The target was a DUF296 domain-containing protein from the bacterial candidate phyla, and the binder was a nanobody. Every structure and binding effect described here was computed, not measured.

Target sequence: MLKARSGNYLVVRFQDGEALPQGLLELGIRAGAILGGVGMLRDLVLAYWNGEEYVRAPVEEPVELISFQGNFGEREGEIVAHVHAAVAKEGGAALGGHLVEATVHNTAEVIILELPGISMERRPEPSGLAGLYPKETG

Starting nanobody: QVQLVETGGGLVQPGGSLRLSCTASGFTLSQYMVTWYRQAPGKQRELVAVIRFIKNITNYTDSVRGRFTISRDNTKNMVYLQMNSLKPEDTAVYYCNVDNGFSWGQGTQVTVSS

In silico complex, binder last:
């Protein structure tokens, strides 16, 4: 991956064949926002929470990345990247959901805002999901 | 409740090998991305190896690439981490995790010392 930083802004270009969310986790960001991303993905798995489990939707063919947004936080001391994506197939049909896994196809270009003054803790919820509990760190 | 169990750790000399195993009660590992992490004393937990649901695509952190191999045996509902050419720097507690899991097991200790 290629990176450039200005203040709390980080621009990342993921190169062909890099893995997501692994590439995001490697950035070491414990609190931050993914402002947006463009590019292409392949071997994508999207998911929808149905109240009991994530229903998985694999998309093996290359797709255009048309929305890429989320945040960074921590759960039990582990960095997490909570990402939702929307993609377009050849011909323009779109689908989206929770990003489970993907390979970068050609390029993925992402803008990130780091939030060092905010704790982004994730805690288990009665829903079965991990909820965000933001707090000022001082 | 979903529980993950790691086995196969131990004490080994530098250059030796170990095979770690990850099993889960109550669900099928073949339908999930499975990740091995490790945590050395005084260090943050780090990603080691991944086997993806889609096409069993594998990924490794640079420090283990070429020495460690993650693999899946769907007939036994198991994921393995074959660790070869072990170094003292590989000493850590090793954990497996799945994407939708909310708990961590106790892990399995790997100690590489002469």

Numbering is sequential along each chain and follows no antibody scheme. The site was built largely from strands, with adjoining helices and loops. It mixed acidic residues (Asp43, Glu60, Glu78, Glu101) with the basic Arg56, the polar Gln22 and the nonpolar Val45. The nanobody approached it mainly through CDR2, with further contacts from CDR1 and the framework. Each trial was compared with the template, meaning the best design up to that point.

The first trial was Y32S+R52L+G101L. The binder's Tyr32 rested against the target's Arg56, and its Gly101 grazed Arg75. Its Arg52 formed a salt bridge with Glu101 and hydrogen bonds to Thr103 and the Asp43 backbone. This form of the binder was predicted to grip the target far less tightly and was dropped. No reliable pose emerged. Stripping away an aromatic contact and a polar network may have been too costly, but the trial could not separate the mutations.

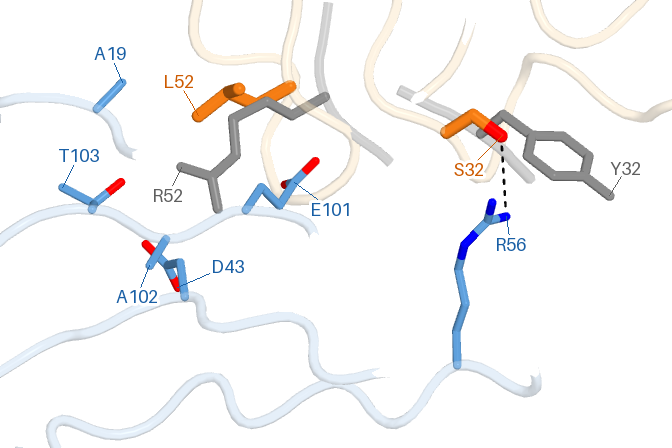
R52L and Y32S near the target's Asp43, Arg56, Glu101 and Thr103, with old side chains in gray, new ones in orange and target residues in blue. Throughout, dashed lines are the polar contacts of just the one model drawn; the text goes by what most predictions agree on, which may be fewer bonds.

Next came G101L alone, at the CDR3 glycine that brushed the target's Arg75. The thing to know about G101L is that it left the predicted interaction about the same, so the template stayed. Leucine also only skimmed Arg75, while the binder's Met33 lost contact with Glu101. The first trial's decline therefore probably required one of its other mutations.

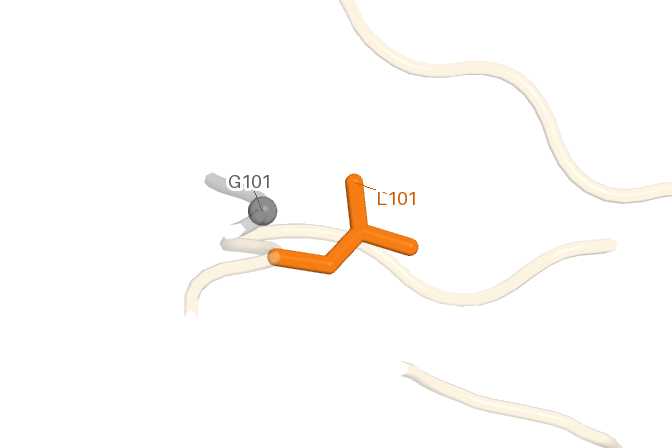
G101L, with no target residue near enough to be drawn.

R52H+I57S altered two CDR2 residues: Arg52, with its salt bridge to the target's Glu101, and Ile57, which lay against Asp43. Set against the template, the variant was predicted to bind far more weakly and was discarded. It could not be placed on the target with confidence, leaving no contacts to explain the result.

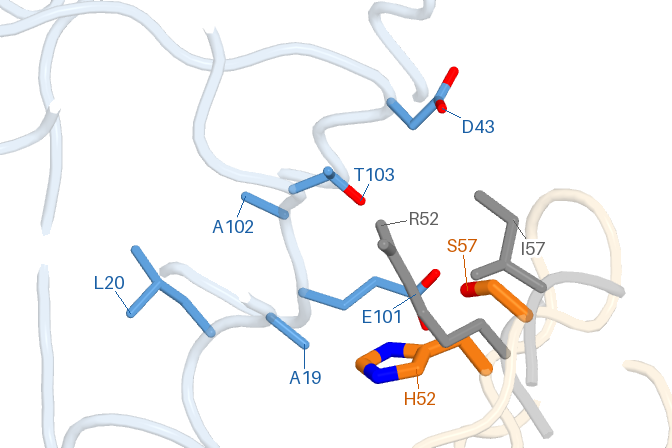
R52H and I57S beside the target's Ala19, Asp43, Glu101 and Thr103.

R52H was then tried alone, again replacing the arginine that linked the target's Asp43, Glu101 and Thr103. This form was predicted to grip more tightly and became the template. His52 stayed against Glu101 and hydrogen-bonded to Gln22. In CDR3, the backbone of Asn100 gained a hydrogen bond to the target's Arg75, and Phe102 met Arg122 and Arg123. These gains apparently outweighed the lost salt bridge. The comparison also showed that, alongside His52, I57S had been costly.

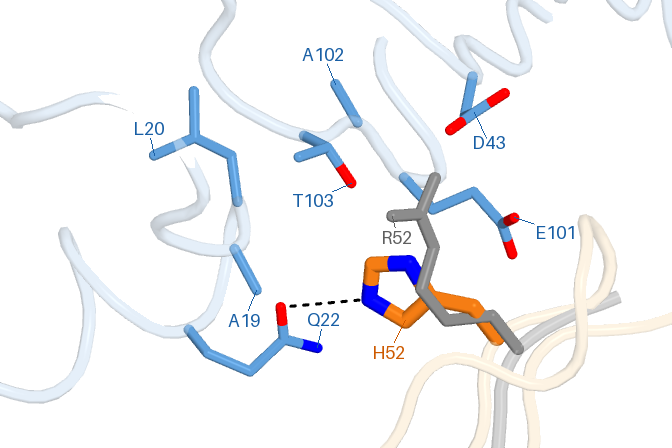
R52H among the target's Gln22, Asp43, Glu101 and Thr103.

In V50D+H52N+G101D, the binder's Val50 and His52 had both contacted the target's Gln22, and the Gly101 backbone had hydrogen-bonded to Arg75. These mutations greatly weakened the predicted interaction and were not kept. No dependable pose was found. Adding carboxylates against an already acidic surface may have contributed, although no single mutation could be blamed.

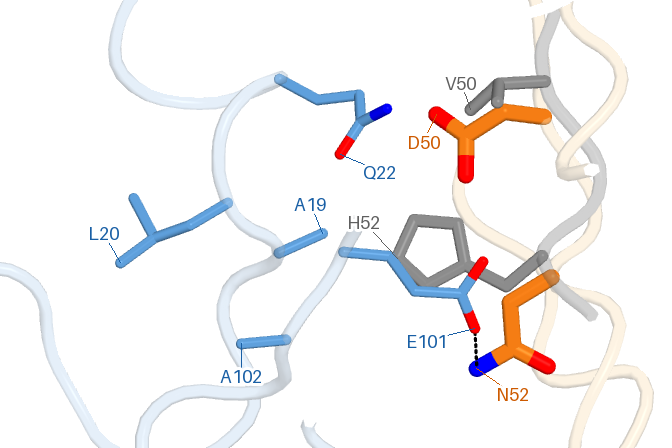
H52N and V50D near the target's Ala19, Gln22 and Glu101.

I54L+F102L put leucine at two nonpolar positions. The binder's Ile54 nestled among the target's Asp43, Leu44, Val45, Pro58 and Glu60, while Phe102 lay against Arg75, Arg122, Arg123, Pro124 and Ala130. Compared with the template, the variant was expected to bind much more weakly and was set aside. Leu54 kept most of its neighbors but lost Leu44, and Leu102 only brushed Arg75. The hydrogen bonds from His52 and Asn100 also disappeared. A poorer fit at either position could have been responsible, since even isomers such as leucine and isoleucine fill space differently.

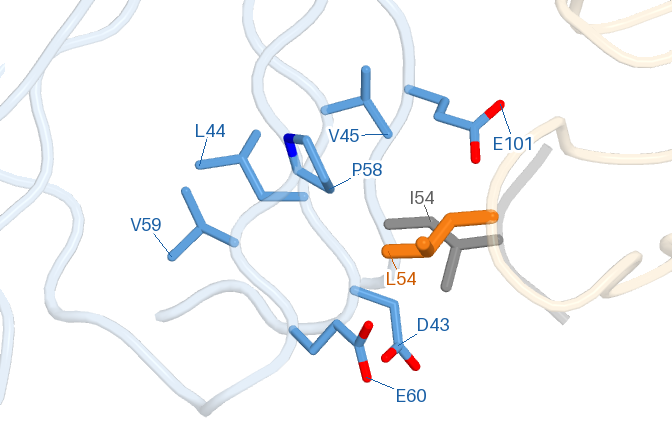
I54L beside the target's Asp43, Leu44, Val45, Pro58 and Glu60.

F53I+I57R+F102D followed. The binder's Phe53 held the target's Glu101 through a backbone hydrogen bond, Ile57 touched Asp43, and Phe102 covered the patch around Arg75. The mutated binder was predicted to grip more tightly, and all three mutations entered the template. Ile53 kept the backbone bond and added contact with Val45 and Glu101. Arg57 lay along Ala19 and hydrogen-bonded to Thr103 and the Gly17 backbone, while Asp102 formed a salt bridge with Arg75. The new polar pairings plausibly offset the loss of the phenylalanine's broad contact, but the credit belonged to the set.

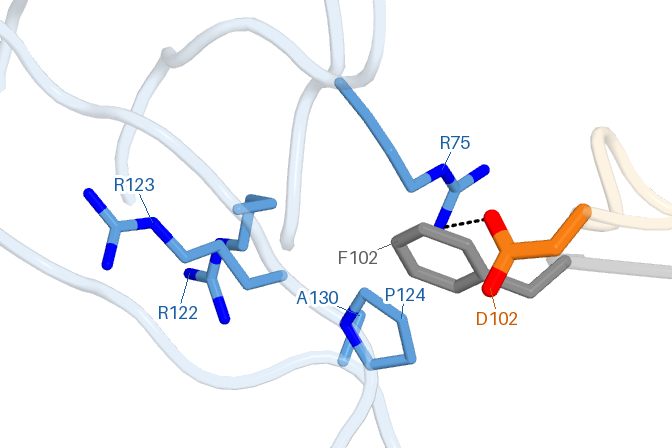
F102D near the target's Arg75, Arg122, Arg123, Pro124 and Ala130.

H52N+I53M+D99P changed the histidine bonded to the target's Gln22, the isoleucine against Val45, and a CDR3 aspartate that formed a salt bridge with Arg56. Together they sharply weakened the predicted interaction, and the template stood. Asn52 no longer bonded to Gln22, and Pro99 made no lasting contact, although Met53 reached Arg56. The binder's Arg57 also lost its bond to Gly17 and moved near the like-charged Arg42. Losing these polar anchors probably outweighed the methionine's added reach.

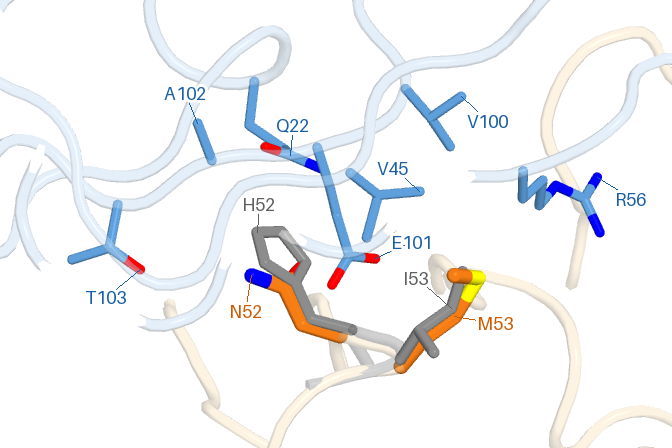
I53M and H52N near the target's Gln22, Val45, Arg56 and Glu101.

H52F swapped one ring for another where the binder's histidine touched Glu101 and hydrogen-bonded to Gln22. Against the template, this variant was predicted to bind more weakly and was not adopted. Phe52 contacted the target's Ala19, Gln22 and Glu101, but a phenyl ring cannot replace histidine's hydrogen bond. The extra nonpolar contact apparently did not make up the difference.

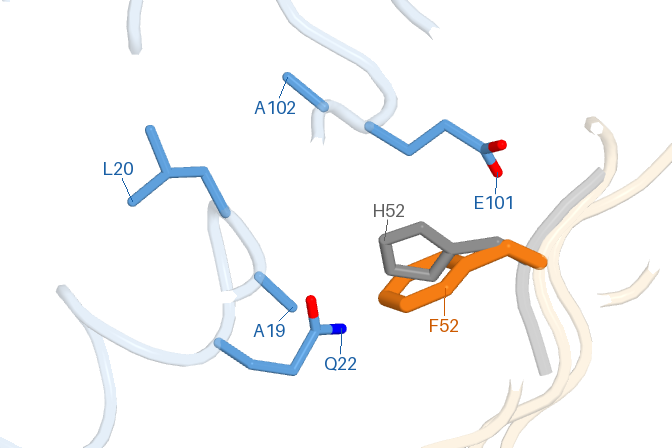
H52F among the target's Ala19, Gln22 and Glu101.

H52F+N59Y paired that swap with a mutation of the binder's Asn59, which rested on the target's Ala19. This form was predicted to grip more tightly and became the template. Phe52 made the same contacts as in the previous trial, while Tyr59 lay against Gln22 and Glu26 and hydrogen-bonded to Glu26. The framework's Tyr37 also regained a hydrogen bond to Glu78. Because H52F alone had been unfavorable, the gain could be traced to adding N59Y. Tyrosine likely suited this helix by offering both a flat surface and a hydroxyl at long reach.

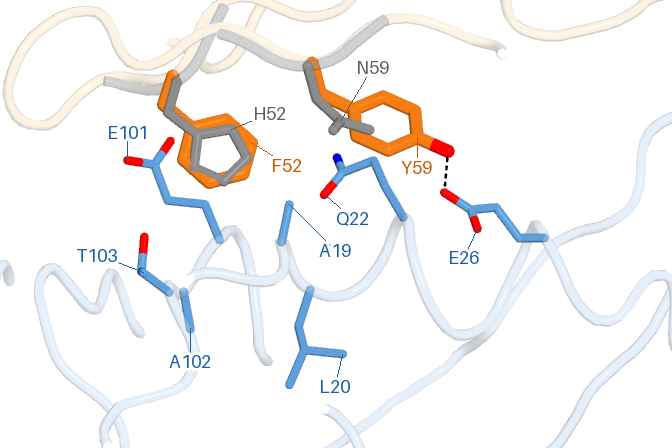
H52F and N59Y near the target's Ala19, Gln22, Glu26 and Glu101.

R57A shortened the binder's arginine that ran past the target's Ala19 to bond with Gly17 and Thr103. The mutation greatly weakened the predicted interaction and was dropped. Ala57 held no steady contact, and the bond from Tyr37 to Glu78 was lost. A methyl group has neither arginine's reach nor its hydrogen-bond donors, which probably explained the drop.

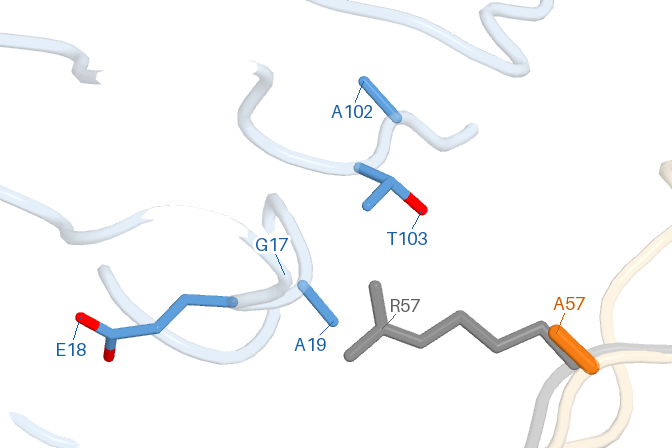
R57A near the target's Gly17, Ala19 and Thr103.

F52R+I53Y+Y59N returned two positions to their starting residues and put a ring at a third. The binder's Phe52 had touched Ala19, Gln22 and Glu101, Ile53 had touched Val45 and Glu101, and Tyr59 had bonded to Glu26. The variant was expected to bind far more weakly than the template and was discarded. Arg52 recovered its salt bridge with the target's Glu101, but Tyr53 kept only the backbone bond, and Asn59 fell back to Ala19. The restored charge pair seemingly could not repay the contacts lost with the helix and Val45.

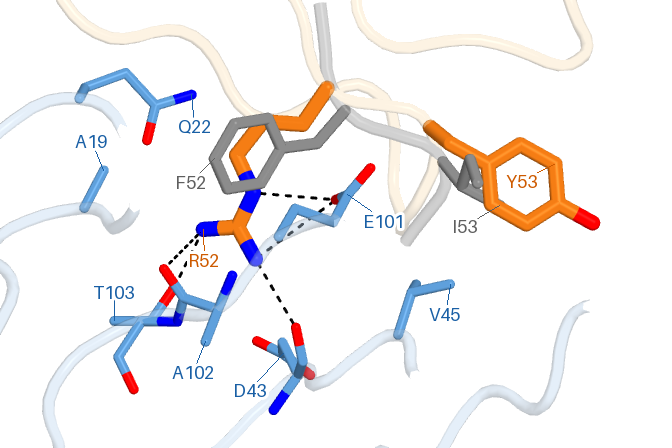
F52R and I53Y near the target's Gln22, Asp43, Val45, Glu101 and Thr103.

Y59S replaced only the binder's tyrosine that lay against the target's Gln22 and Glu26. This form was predicted to grip far less tightly, so Tyr59 stayed. Ser59 made no consistent contact, and the binder's Tyr37 and Ile54 lost their bond to Glu78 and contact with Pro58, respectively. Serine also carries a hydroxyl, so the tyrosine's value probably depended on a ring that touched the helix and carried the hydroxyl out to Glu26.

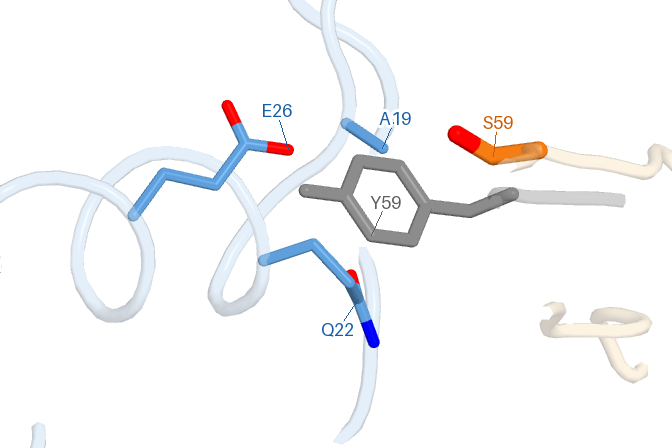
Y59S near the target's Ala19, Gln22 and Glu26.

F52I+R57Q+D102H changed the binder's ring beside Gln22, its arginine bonded to Gly17 and Thr103, and its Asp102, which in this template only grazed Gly128. The combination severely weakened the predicted interaction and was not kept. No trustworthy pose was obtained. Given the R57A result, losing the arginine was a reasonable suspect, though the other mutations could have contributed.

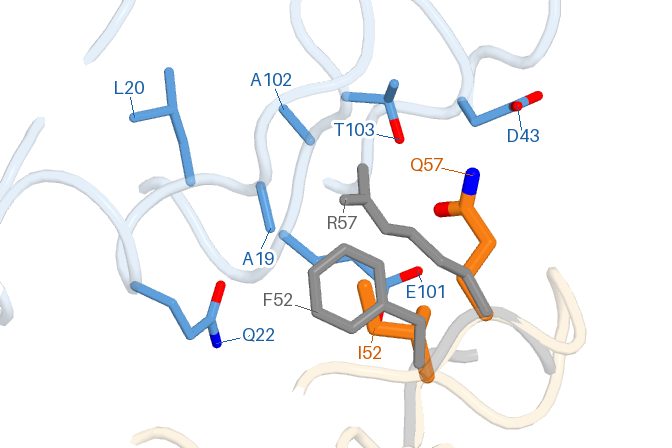
F52I and R57Q, with the variant laid onto the earlier design's pose, near the target's Ala19, Gln22, Glu101 and Thr103.

F52R+Y59N+N100L removed both binder rings that touched the target's Gln22, along with Asn100, which lay against Tyr54 and hydrogen-bonded to His98. Relative to the template, the variant was predicted to bind much more weakly and was set aside. Arg52 bonded to Thr103, Asn59 only skimmed Ala19 and Gln22, and Leu100 found no stable partner. The binder's Arg57 left Gly17, Ala19 and Thr103, pairing with Asp43 but approaching Arg42. The two arginines may have competed for the same spot, although the other lost contacts could also explain the decline.

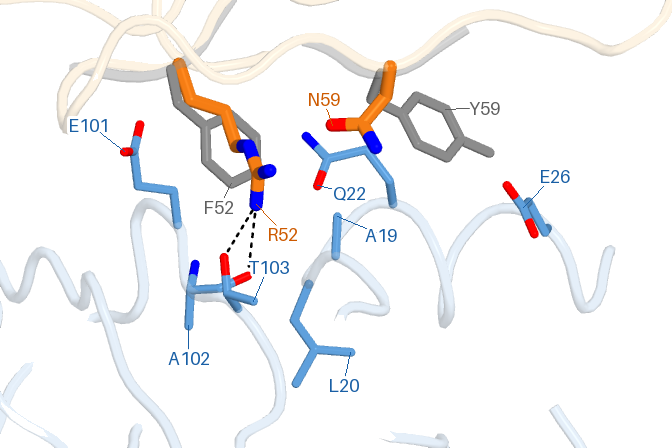
F52R and Y59N near the target's Ala19, Gln22, Glu26, Glu101 and Thr103.

The best design overall was thus the template established by H52F+N59Y. It differed from the start by R52F+F53I+I57R+N59Y+F102D and was predicted to bind far better, with a confidently modelled interface.

Final nanobody: QVQLVETGGGLVQPGGSLRLSCTASGFTLSQYMVTWYRQAPGKQRELVAVIFIIKNRTYYTDSVRGRFTISRDNTKNMVYLQMNSLKPEDTAVYYCNVDNGDSWGQGTQVTVSS

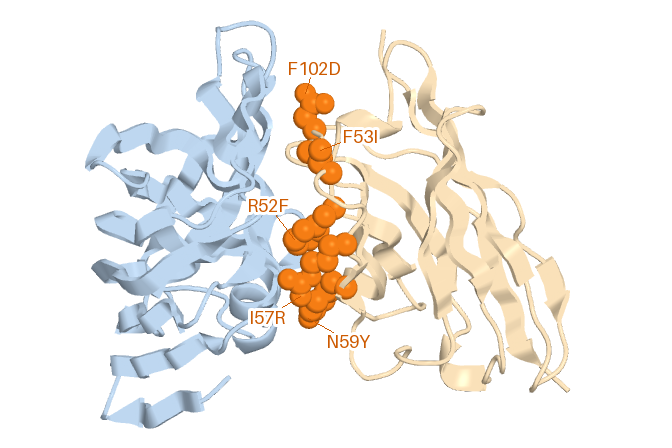
The whole final complex, with the target in pale blue, the binder in pale orange and the side chains that differ from the start as orange spheres.

For this target, the predictions favored an interface carried by CDR2. The clearest preferences were arginine at binder position 57, long enough to bond with the target's Gly17 and Thr103, and tyrosine at 59, to cover Gln22 and reach Glu26. Position 52 did best with a ring beside Gln22 and Glu101. Histidine beat both arginine and phenylalanine in direct comparisons, but was never tried with Tyr59.

The favored design also placed isoleucines at 53 and 54 against the target's Val45, with their backbones bonded to Glu101. Around them, the binder's Lys55 paired with Asp43, Asp99 with Arg56, Asn100 with His98 and Tyr37 with Glu78, although none of these positions was tested alone. The predictions argued against short side chains at 57 or 59 and, less directly, against giving up the polar contacts at 99 and 100. They gave no reason to enlarge Gly101 or to restore the salt bridge from position 52 at the expense of contacts with the target's helix.